Mutational analysis of an antibody Fv against a Sphingomonas DUF1871 family protein

The target is a DUF1871 family protein from Sphingomonas, or possibly one domain of it: MIPKLEAIKHLFLHEWDPIGVVEFPEAADEYDSYALRVFTALHSGATEQDIADYLTWLELDHMGLSVSSGRSEAIACKVIEIHASVPSA

The starting Fv, numbered sequentially along each chain, is: VH: EVQLEQSGAELMKPGASVKISCKATGYTFRRSIIEWIKQRPGHSLEWIGEIDLFLNVTYYNEKVKGKVTFTADASSNTAYMQLSSLTSEDSAVYYCARDSRGNDYWGQGTTLTVSS VL: DIELTQSPATLSVTPGDSVSLSCRASQSVRHKLHWYQQKSHESPRLLIKYASTLVSGIPSRFSGSGSGTDFTLSINSVETEDFGVYFCQQNKSIQITFGGGTKLDIK

In silico complex, binder last:
């Protein structure tokens, strides 16, 4: 288990959740592959804007949604906070 | 409108390396995830891995780690798969594929034959 | 890796018959199970995504059902263009896997 990856998975399911699946336990892993890709990209120097643009692209291209004002930016900010966090001692 | 065109058939000797190309048209190349799939004659489909061109991230099937490398050239809208240290087990048809807006798009396949 | 086992390996039918093809996963893939068709000398084509969602442009005689570990592809009134091989595929794991395929042959 990788704590930062699990935190990003939790963030995507509980706060991003663009198709509204959080209340269905059978869909709890819906965004896990996207979280893994984002986690990997952060270790290769992806910026907050790169993450925001990626989430918007997933909404439009993979999920068939309209443009969501501000959500991708808010979630990307929290992703960066998770990535930058220090482990509790 | 989305098209994936693969390079032609290859006949190679054991121990050589080969690079298979997948040229994309009809969409923004850097906004895509490309899957690579192998199919030996009479066998099922086998996932080789993917390259996420948006985030510049790669994932490989663990069974082919060290044998396969994915690259891309944005100026030519082309993704590449390189296979090294070829053996007869590498003889197969290789596909590139992607999903977009609920539809899948597949290249026509590239036949690789490895024989001594 | 999540293993997908398809049965039967071969199914021989007459056009007009209705058929069901089975895919069983070694662990739950929830709804992240997809069905492909591959005709001779062609690339695979997606038929059903997320266990039961028919892809745009695929004939309505195709349908999918199931969740978790047991999945079924059904073809109501098989037509001559339906003969070929059918594969299931899961992407619940980043390590994507395919089933061994079911060959649909003319009787």
């Amino acid at each position: 288990m990788i704590p930062k990856l699990e935190a990003i998975k939790h963030l995507f399911l509980h706060e991003w959740d663009p198709i509204g699946v959080v209340e269905f336990p059978e869909a709890a892993d819906e965004y896990d592959s996207y979280a893994l890709r984002v986690f990997t990209a952060l270790h290769s120097g992806a910026t907050e804007q790169d993450i925001a643009d990626y989430l918007t692209w997933l909404e439009l291209d993979h999920m068939g949604l309209s443009v969501s004002s501000g959500r991708s930016e808010a979630i990307a900010c929290k992703v960066i906070e998770i990535h930058a966090s220090v482990p509790s001692a | 409108e989305v098209q994936l065109e693969q390079s032609g058939a290859e006949l190679m000797k054991p121990g050589a390396s080969v690079k298979i190309s997948c040229k994309a048209t009809g969409y923004t190349f850097r906004r895509s995830i490309i899957e690579w799939i192998k199919q030996r004659p009479g066998h099922s489909l086998e996932w080789i891995g993917e390259i996420d061109l948006f985030l510049n991230v790669t994932y490989y099937n663990e069974k082919v780690k060290g044998k396969v490398t994915f690259t891309a050239d944005a100026s030519s809208n082309t993704a590449y798969m390189q296979l090294s240290s070829l053996t007869s087990e590498d003889s197969a048809v290789y596909y590139c594929a992607r999903d977009s807006r609920g539809n899948d798009y597949w290249g026509q396949g590239t036949t690789l034959t490895v024989s001594s | 890796d999540i293993e997908l086992t398809q049965s039967p390996a071969t199914l021989s039918v007459t056009p007009g018959d209705s058929v069901s093809l089975s895919c069983r996963a070694s662990q739950s893939v929830r709804h992240k199970l997809h069905w492909y068709q591959q005709k001779s000398h062609e690339s695979p084509r997606l038929l059903i995504k997320y266990a039961s969602t028919l892809v745009s442009g695929i004939p309505s005689r195709f349908s999918g059902s199931g969740s978790g570990t047991d999945f079924t592809l059904s073809i109501n009134s098989v037509e001559t263009e339906d003969f070929g091989v059918y594969f299931c595929q899961q992407n619940k794991s980043i390590q994507i896997t395919f089933g061994g395929g079911t060959k649909l042959d003319i009787k």

All structures are computer models, and every effect on binding is predicted from them rather than measured.

1. The first step is heavy I33D with light H31R. Heavy Ile33, in CDR-H1, rests against target Trp57, while light His31, in CDR-L1, has no stable contact. The design ranks lower than the starting Fv, which remains the reference. Asp33 only grazes target Trp57 and His62, Arg31 finds no partner, and several hydrogen bonds elsewhere disappear. A carboxylate is probably a poor cover for an indole ring, although the mutations are not tested separately.

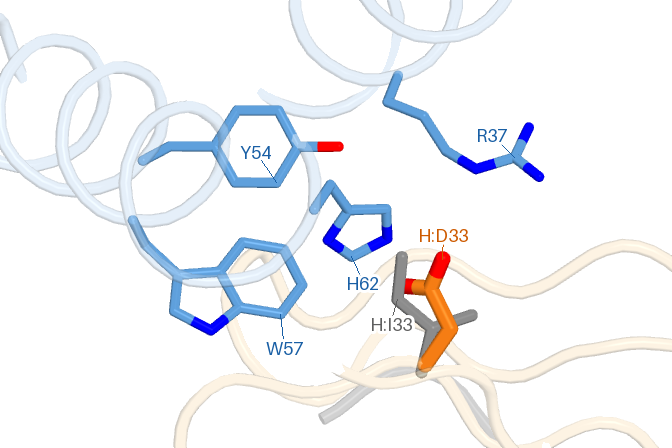
Heavy I33D near target Trp57 and His62, with the old side chain gray, the new one orange and target residues blue. Each close-up shows one of several predicted models, with close polar atoms joined by dashes; only those that persist from model to model count as bonds in the text.

2. Heavy F54H/R101K alters two loops. Phe54, in CDR-H2, lies against target Asp53, Tyr54 and Trp57; Arg101, in CDR-H3, hydrogen-bonds to the backbone of target Leu60 and Asp61. Predicted affinity decreases sharply. His54 keeps the same neighbors and adds a hydrogen bond to the Tyr54 backbone, whereas Lys101 merely touches Asp61. The cost may come from a polar ring on an aromatic patch, the lost hydrogen bonds, or both.

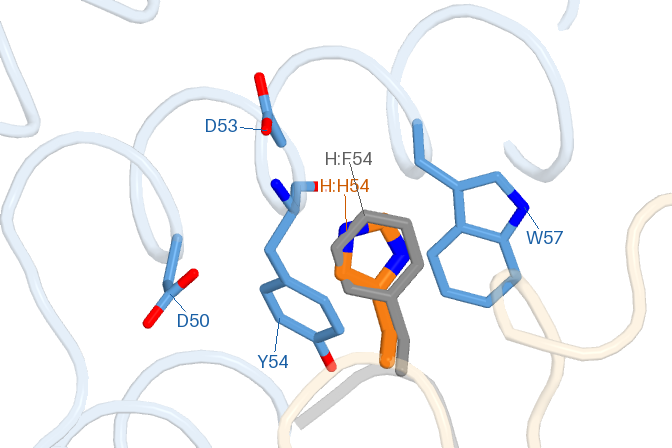
Heavy F54H beside target Asp53, Tyr54 and Trp57.

3. Heavy R101D and light K92H replace the arginine bonded to target Leu60 and Asp61 and a CDR-L3 lysine that skims target Asp29. This pair ranks worse. His92 gains a hydrogen bond to Asp29, but Asp101 loses both partners and lies against target His62. Repulsion from Asp61 is a plausible cause.

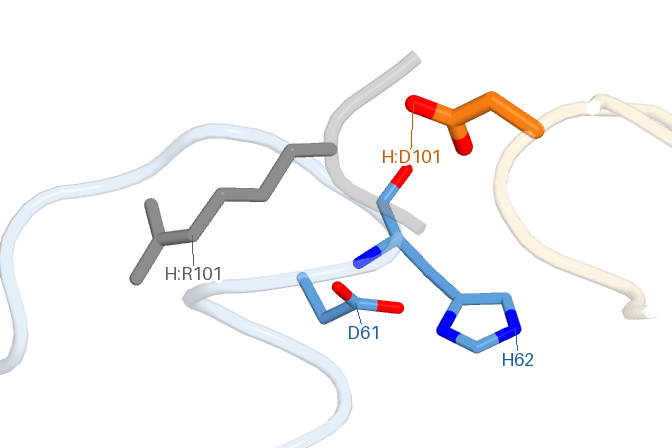
Heavy R101D near target Asp61 and His62, with the old binder overlaid on the new pose.

4. Next come heavy V57I and light K32H. Val57, in CDR-H2, contacts target Thr40 and Ala41, and Lys32, in CDR-L1, hydrogen-bonds to the backbone of target Glu30. The design is predicted to bind much more tightly and becomes the reference. Ile57 additionally reaches target Arg37, His32 bonds to Glu30 itself, and the heavy Ser100 backbone gains a bond to target His62. The extra carbon probably covers the helix surface more fully, but either mutation could account for the gain.

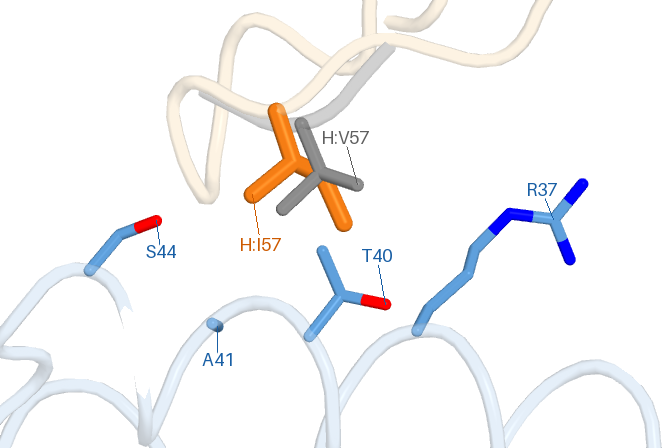
Heavy V57I against target Arg37, Thr40 and Ala41.

5. Heavy S100K replaces a CDR-H3 serine that hydrogen-bonds to target Asp61 and, through its backbone, to His62. The mutant ranks below the reference. Lys100 loses both bonds and forms no salt bridge, suggesting that its long side chain cannot place the charge usefully.

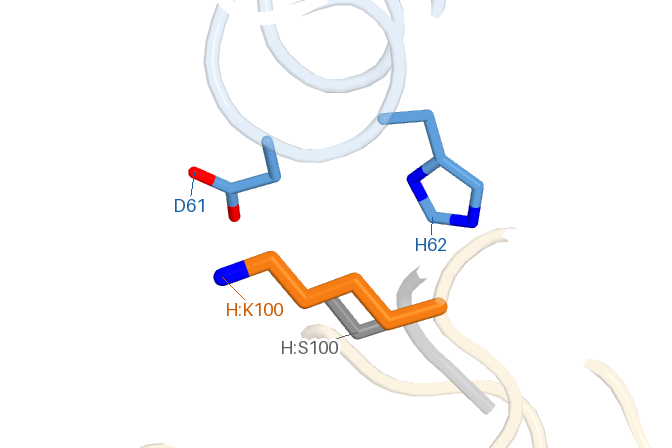
Heavy S100K beside target Asp61 and His62.

6. Heavy S100A removes just the hydroxyl from the same serine, the partner of target Asp61 and His62. Predicted affinity again decreases. Ala100 makes neither bond and scarcely reaches Asp61. Since both a larger and a smaller residue rank lower, the hydroxyl probably helps seat the loop in this reference.

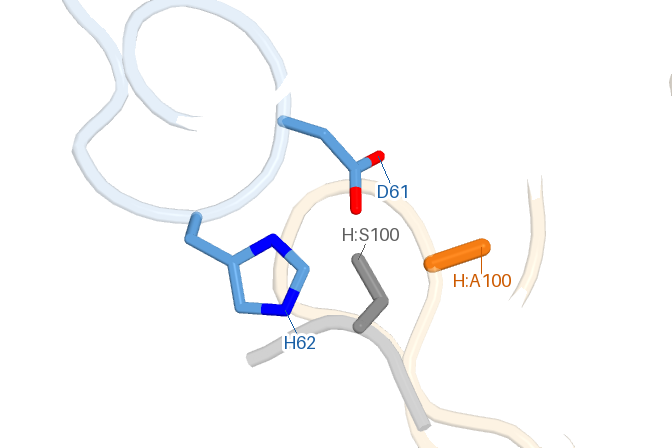
Heavy S100A beside target Asp61 and His62.

7. Heavy D52N neutralizes a CDR-H2 aspartate that touches and hydrogen-bonds to target Tyr54. The design ranks higher and is adopted as the reference. Asn52 itself makes only marginal contact with target Arg37 and Tyr54. Around it, heavy Arg31 gains salt bridges to target Asp50 and Asp53, and heavy Ile33 meets Tyr54, while heavy Tyr59 loses contact with target Leu36. Removing a negative charge may let the heavy loops settle better against this acidic helix.

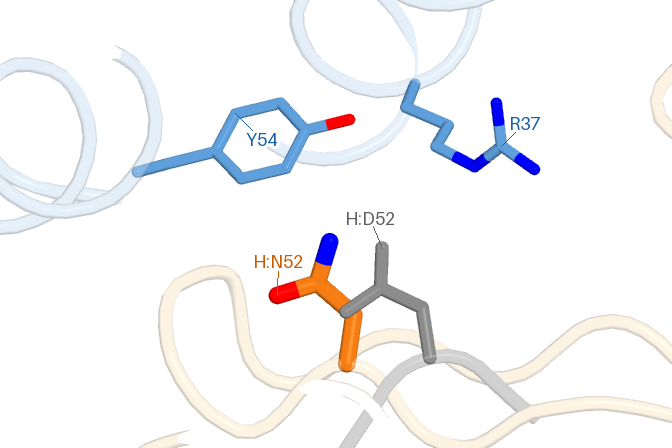
Heavy D52N near target Arg37 and Tyr54.

8. Heavy R101Y is combined with light Y50M. Arg101 now bonds to target Asp61 through its backbone alone, and light Tyr50, in CDR-L2, brushes target His62 and Met63. Predicted affinity is essentially unchanged, so the reference stays. Tyr101 preserves the backbone bond and lies against Asp61 and His62, while Met50 has no lasting contact. Neither original side chain appears essential.

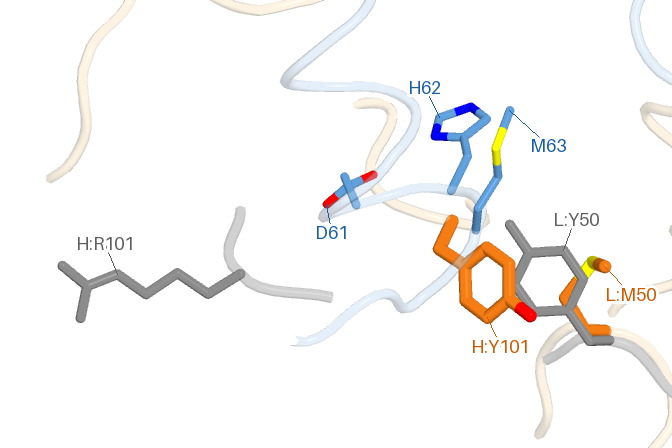
Heavy R101Y and light Y50M near target Asp61, His62 and Met63, with the old binder overlaid on the new pose.

9. Heavy S32Y/G102A enlarges two small residues. Ser32, in CDR-H1, grazes target Trp57, and Gly102, in CDR-H3, shares a backbone hydrogen bond with target Asp61. The design is predicted to bind more weakly. Tyr32 packs against Trp57, but Ala102 loses contact with the target and heavy Arg31 loses both salt bridges. The bulky tyrosine may shift the pose, though the two effects cannot be separated.

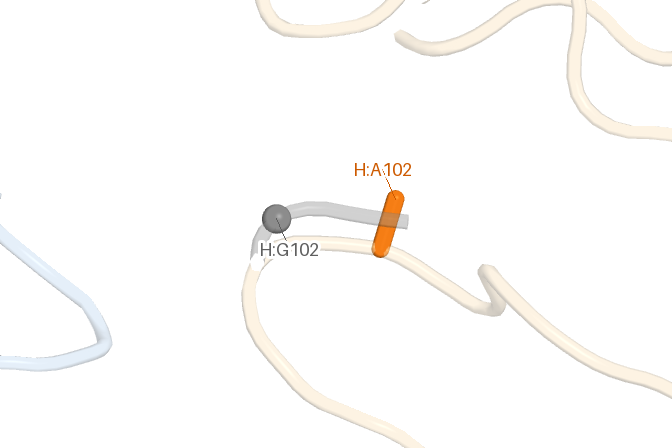
Heavy G102A, with the old binder overlaid on the new pose and no target residue near enough to draw.

10. Heavy L55W changes the CDR-H2 leucine nestled among target Arg37, Val38, Ala41, Ile51 and Tyr54. It ranks far lower. Trp55 gives up Arg37 and Val38 for target Ala46 and Asp50, and heavy Ile33 and Ile57 each lose a contact. The indole seems too large for this hydrophobic recess between helices.

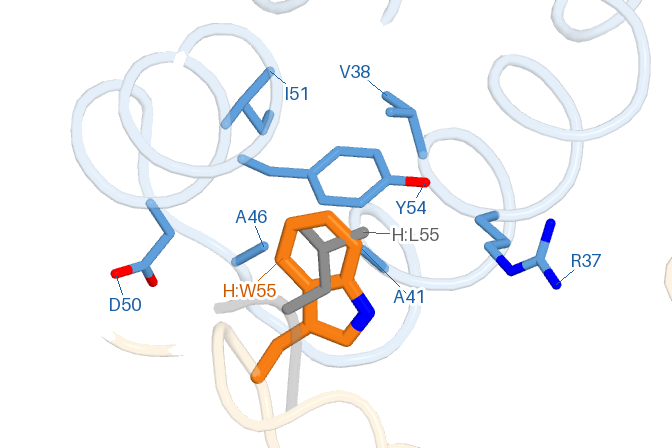
Heavy L55W among target Arg37, Val38, Ala41, Ile51 and Tyr54.

11. Heavy Y59Q replaces a CDR-H2 tyrosine that leans on target Arg37 and hydrogen-bonds to Thr40. The ranking hardly moves, and the reference is kept. Gln59 is only loosely in touch with either residue, so those contacts probably contribute little.

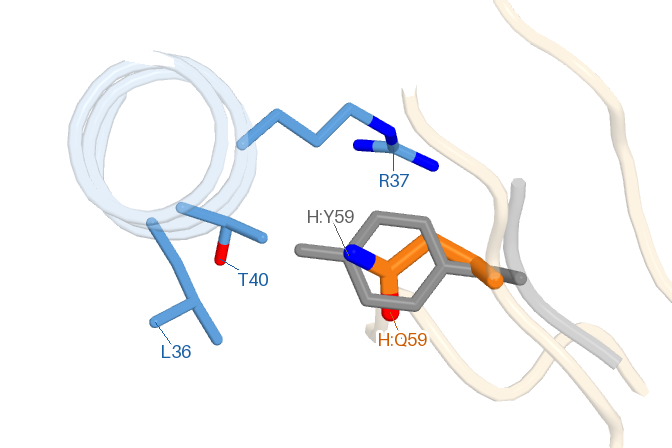
Heavy Y59Q near target Leu36, Arg37 and Thr40.

12. Heavy I57L exchanges the isoleucine on target Arg37, Thr40 and Ala41 for its isomer. The mutant ranks level with the reference and is not retained. Leu57 keeps all three contacts, suggesting that the position of the branch matters little.

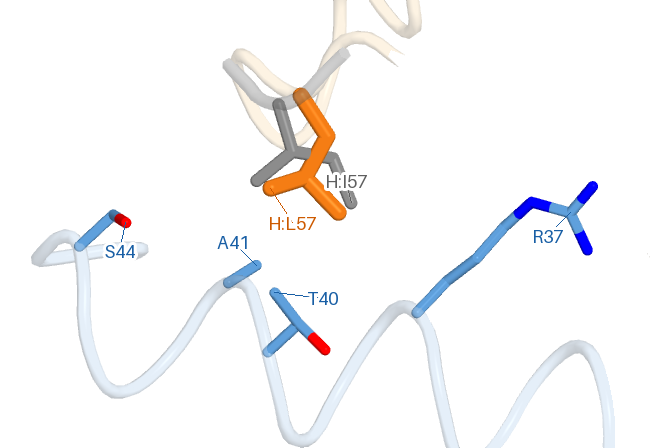
Heavy I57L against target Arg37, Thr40 and Ala41.

13. Heavy F54I/R101N replaces the ring lying on target Asp53, Tyr54 and Trp57 and the arginine whose backbone bonds to target Asp61. Predicted affinity increases, making this the new reference. Ile54 and Asn101 reproduce their predecessors' contacts, so the contacts do not explain the gain. Position 54 evidently need not be aromatic, and the contrast with step 2 is consistent with a preference for nonpolar side chains there.

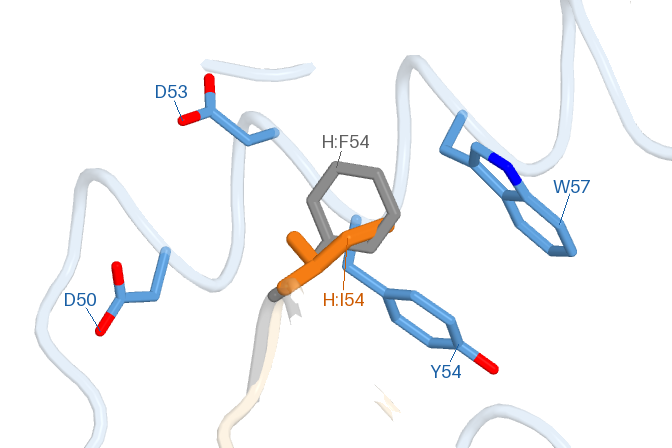
Heavy F54I against target Asp53, Tyr54 and Trp57.

14. Heavy D99E/G102R lengthens two CDR-H3 residues: Asp99, hydrogen-bonded to target His62, and Gly102, bonded backbone to backbone with target Asp61. The design ranks about the same, leaving the reference in place. Both bonds survive, while Glu99 reaches target Trp57 and Arg102 bonds to the backbone of target Gly64. Since arginine fits, lack of room at position 102 is unlikely to explain step 9.

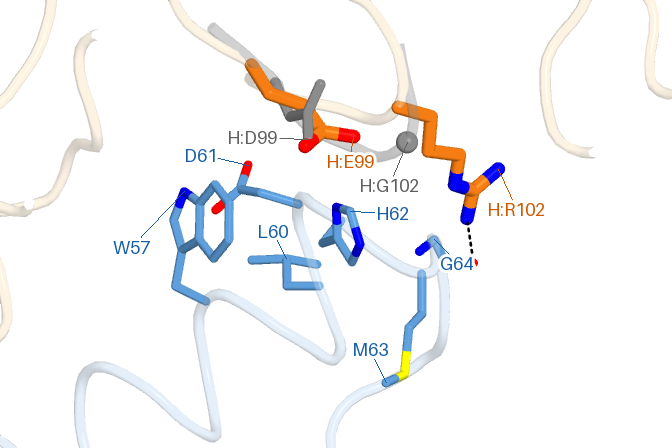
Heavy D99E/G102R near target Trp57, Asp61, His62 and Gly64.

15. Heavy R30N/I33V shortens two CDR-H1 residues. Arg30 touches target Leu60 and forms a salt bridge with Asp61, and Ile33 covers target Tyr54 and Trp57. Predicted affinity holds steady, and neither mutation is kept. Asn30 makes no persistent contact, and Val33 retains only Trp57. The salt bridge thus appears dispensable, and a smaller hydrophobic residue seems sufficient on the indole.

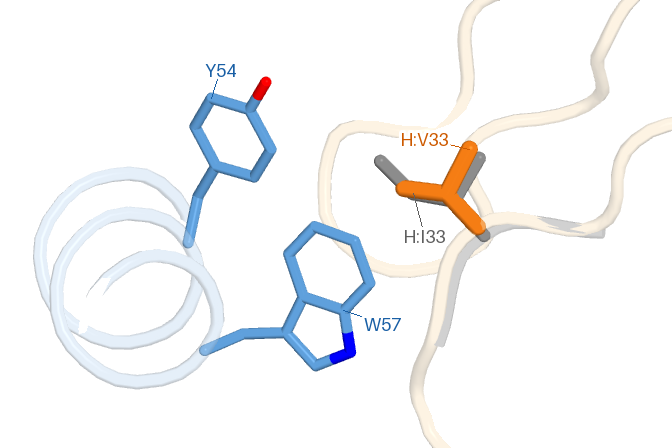
Heavy I33V beside target Tyr54 and Trp57.

16. Heavy Y59L accompanies light H32W. Tyr59 contacts target Arg37 and Thr40, and His32 hydrogen-bonds to target Glu30. The design ranks neither better nor worse, and the reference stands. Leu59 keeps only Arg37, while Trp32 both bonds to Glu30 and lies against it. Either ring can offer an NH to a carboxylate, which may explain the tolerance.

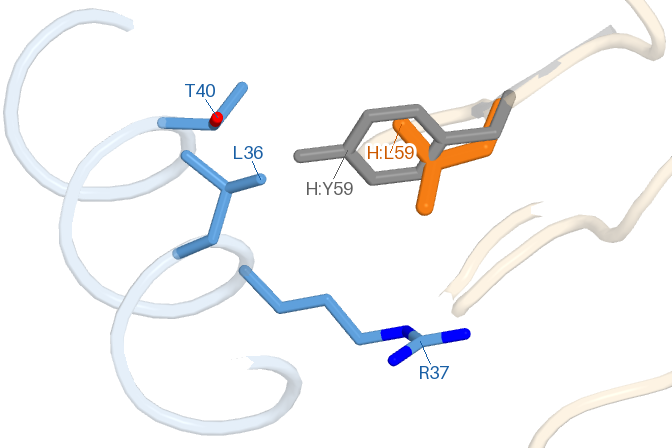
Heavy Y59L near target Leu36, Arg37 and Thr40.

17. Heavy G102N and light N91E alter the glycine bonded to target Asp61 and a CDR-L3 asparagine that skims target His62. Predicted affinity stays much the same, as does the reference. Asn102 keeps the backbone bond and touches target Gly64. Glu91 only brushes target Ser33, Tyr34 and His62, perhaps too lightly for its charge to matter.

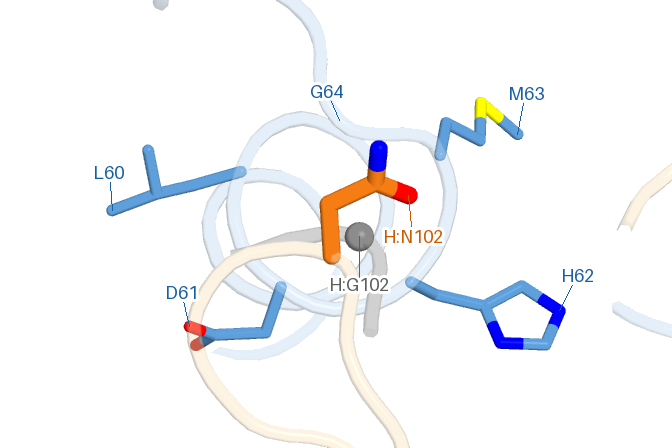
Heavy G102N near target Asp61 and Gly64.

18. Heavy R31K/G102N changes the CDR-H1 arginine bridging target Asp50 and Asp53, together with the glycine bonded to target Asp61. The design ranks on a par with the reference and does not replace it. Lys31 loses both salt bridges and just reaches target Trp57, while Asn102 behaves as before. Those bridges are therefore unlikely to be the main source of the gain in step 7.

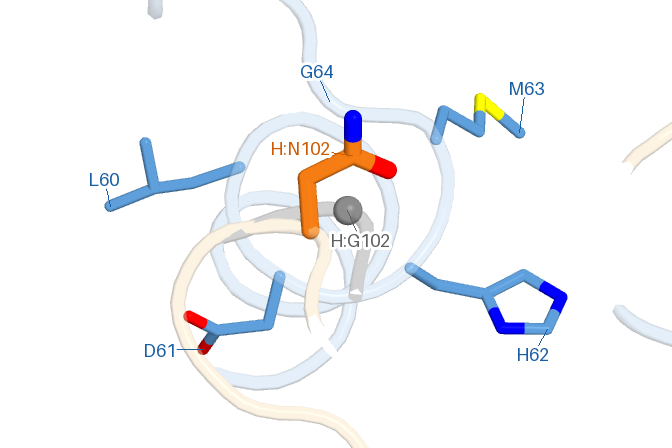
Heavy G102N beside target Asp61 and Gly64.

The best design is that of step 13, carrying heavy D52N/F54I/V57I/R101N and light K32H. It ranks far higher than the start, and its interface is modelled with confidence. Its sequence is: VH: EVQLEQSGAELMKPGASVKISCKATGYTFRRSIIEWIKQRPGHSLEWIGEINLILNITYYNEKVKGKVTFTADASSNTAYMQLSSLTSEDSAVYYCARDSNGNDYWGQGTTLTVSS VL: DIELTQSPATLSVTPGDSVSLSCRASQSVRHHLHWYQQKSHESPRLLIKYASTLVSGIPSRFSGSGSGTDFTLSINSVETEDFGVYFCQQNKSIQITFGGGTKLDIK

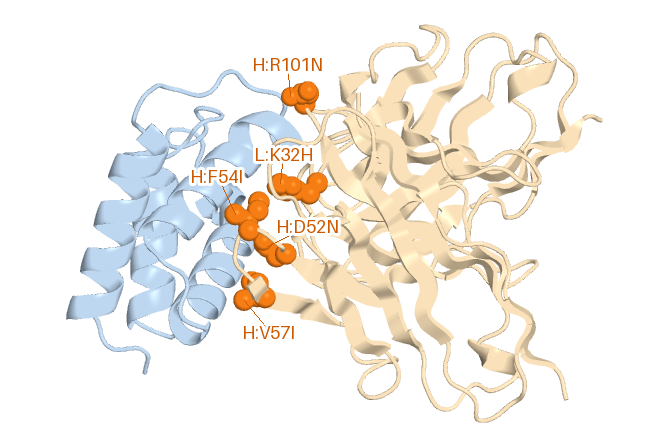
The final complex, with the target pale blue, the binder pale orange and the side chains that differ from the start as orange spheres.

The predictions favor a core of moderately sized aliphatic side chains on the target's helices: leucine at heavy 55 in the recess by Val38 and Ile51, isoleucine at heavy 54 and isoleucine or valine at heavy 33 on Trp57, and isoleucine or leucine at heavy 57 over Thr40 and Ala41. Neutral asparagine is preferred to aspartate at heavy 52. Heavy Glu50 pairs with target Arg37 but is never varied.

Around this core, the favored designs hold target Asp61 through the backbone of heavy 101 and 102 and offer target Glu30 a hydrogen-bonding ring at light 32. Serine is best kept at heavy 100, although it makes no steady contact in the final model. Heavy 30, 31 and 59 appear more permissive. The clearest substitution to avoid is tryptophan at heavy 55; on the weaker evidence of paired mutations, the predictions also disfavor aspartate at heavy 33 or 101 and the heavy combinations F54H/R101K and S32Y/G102A.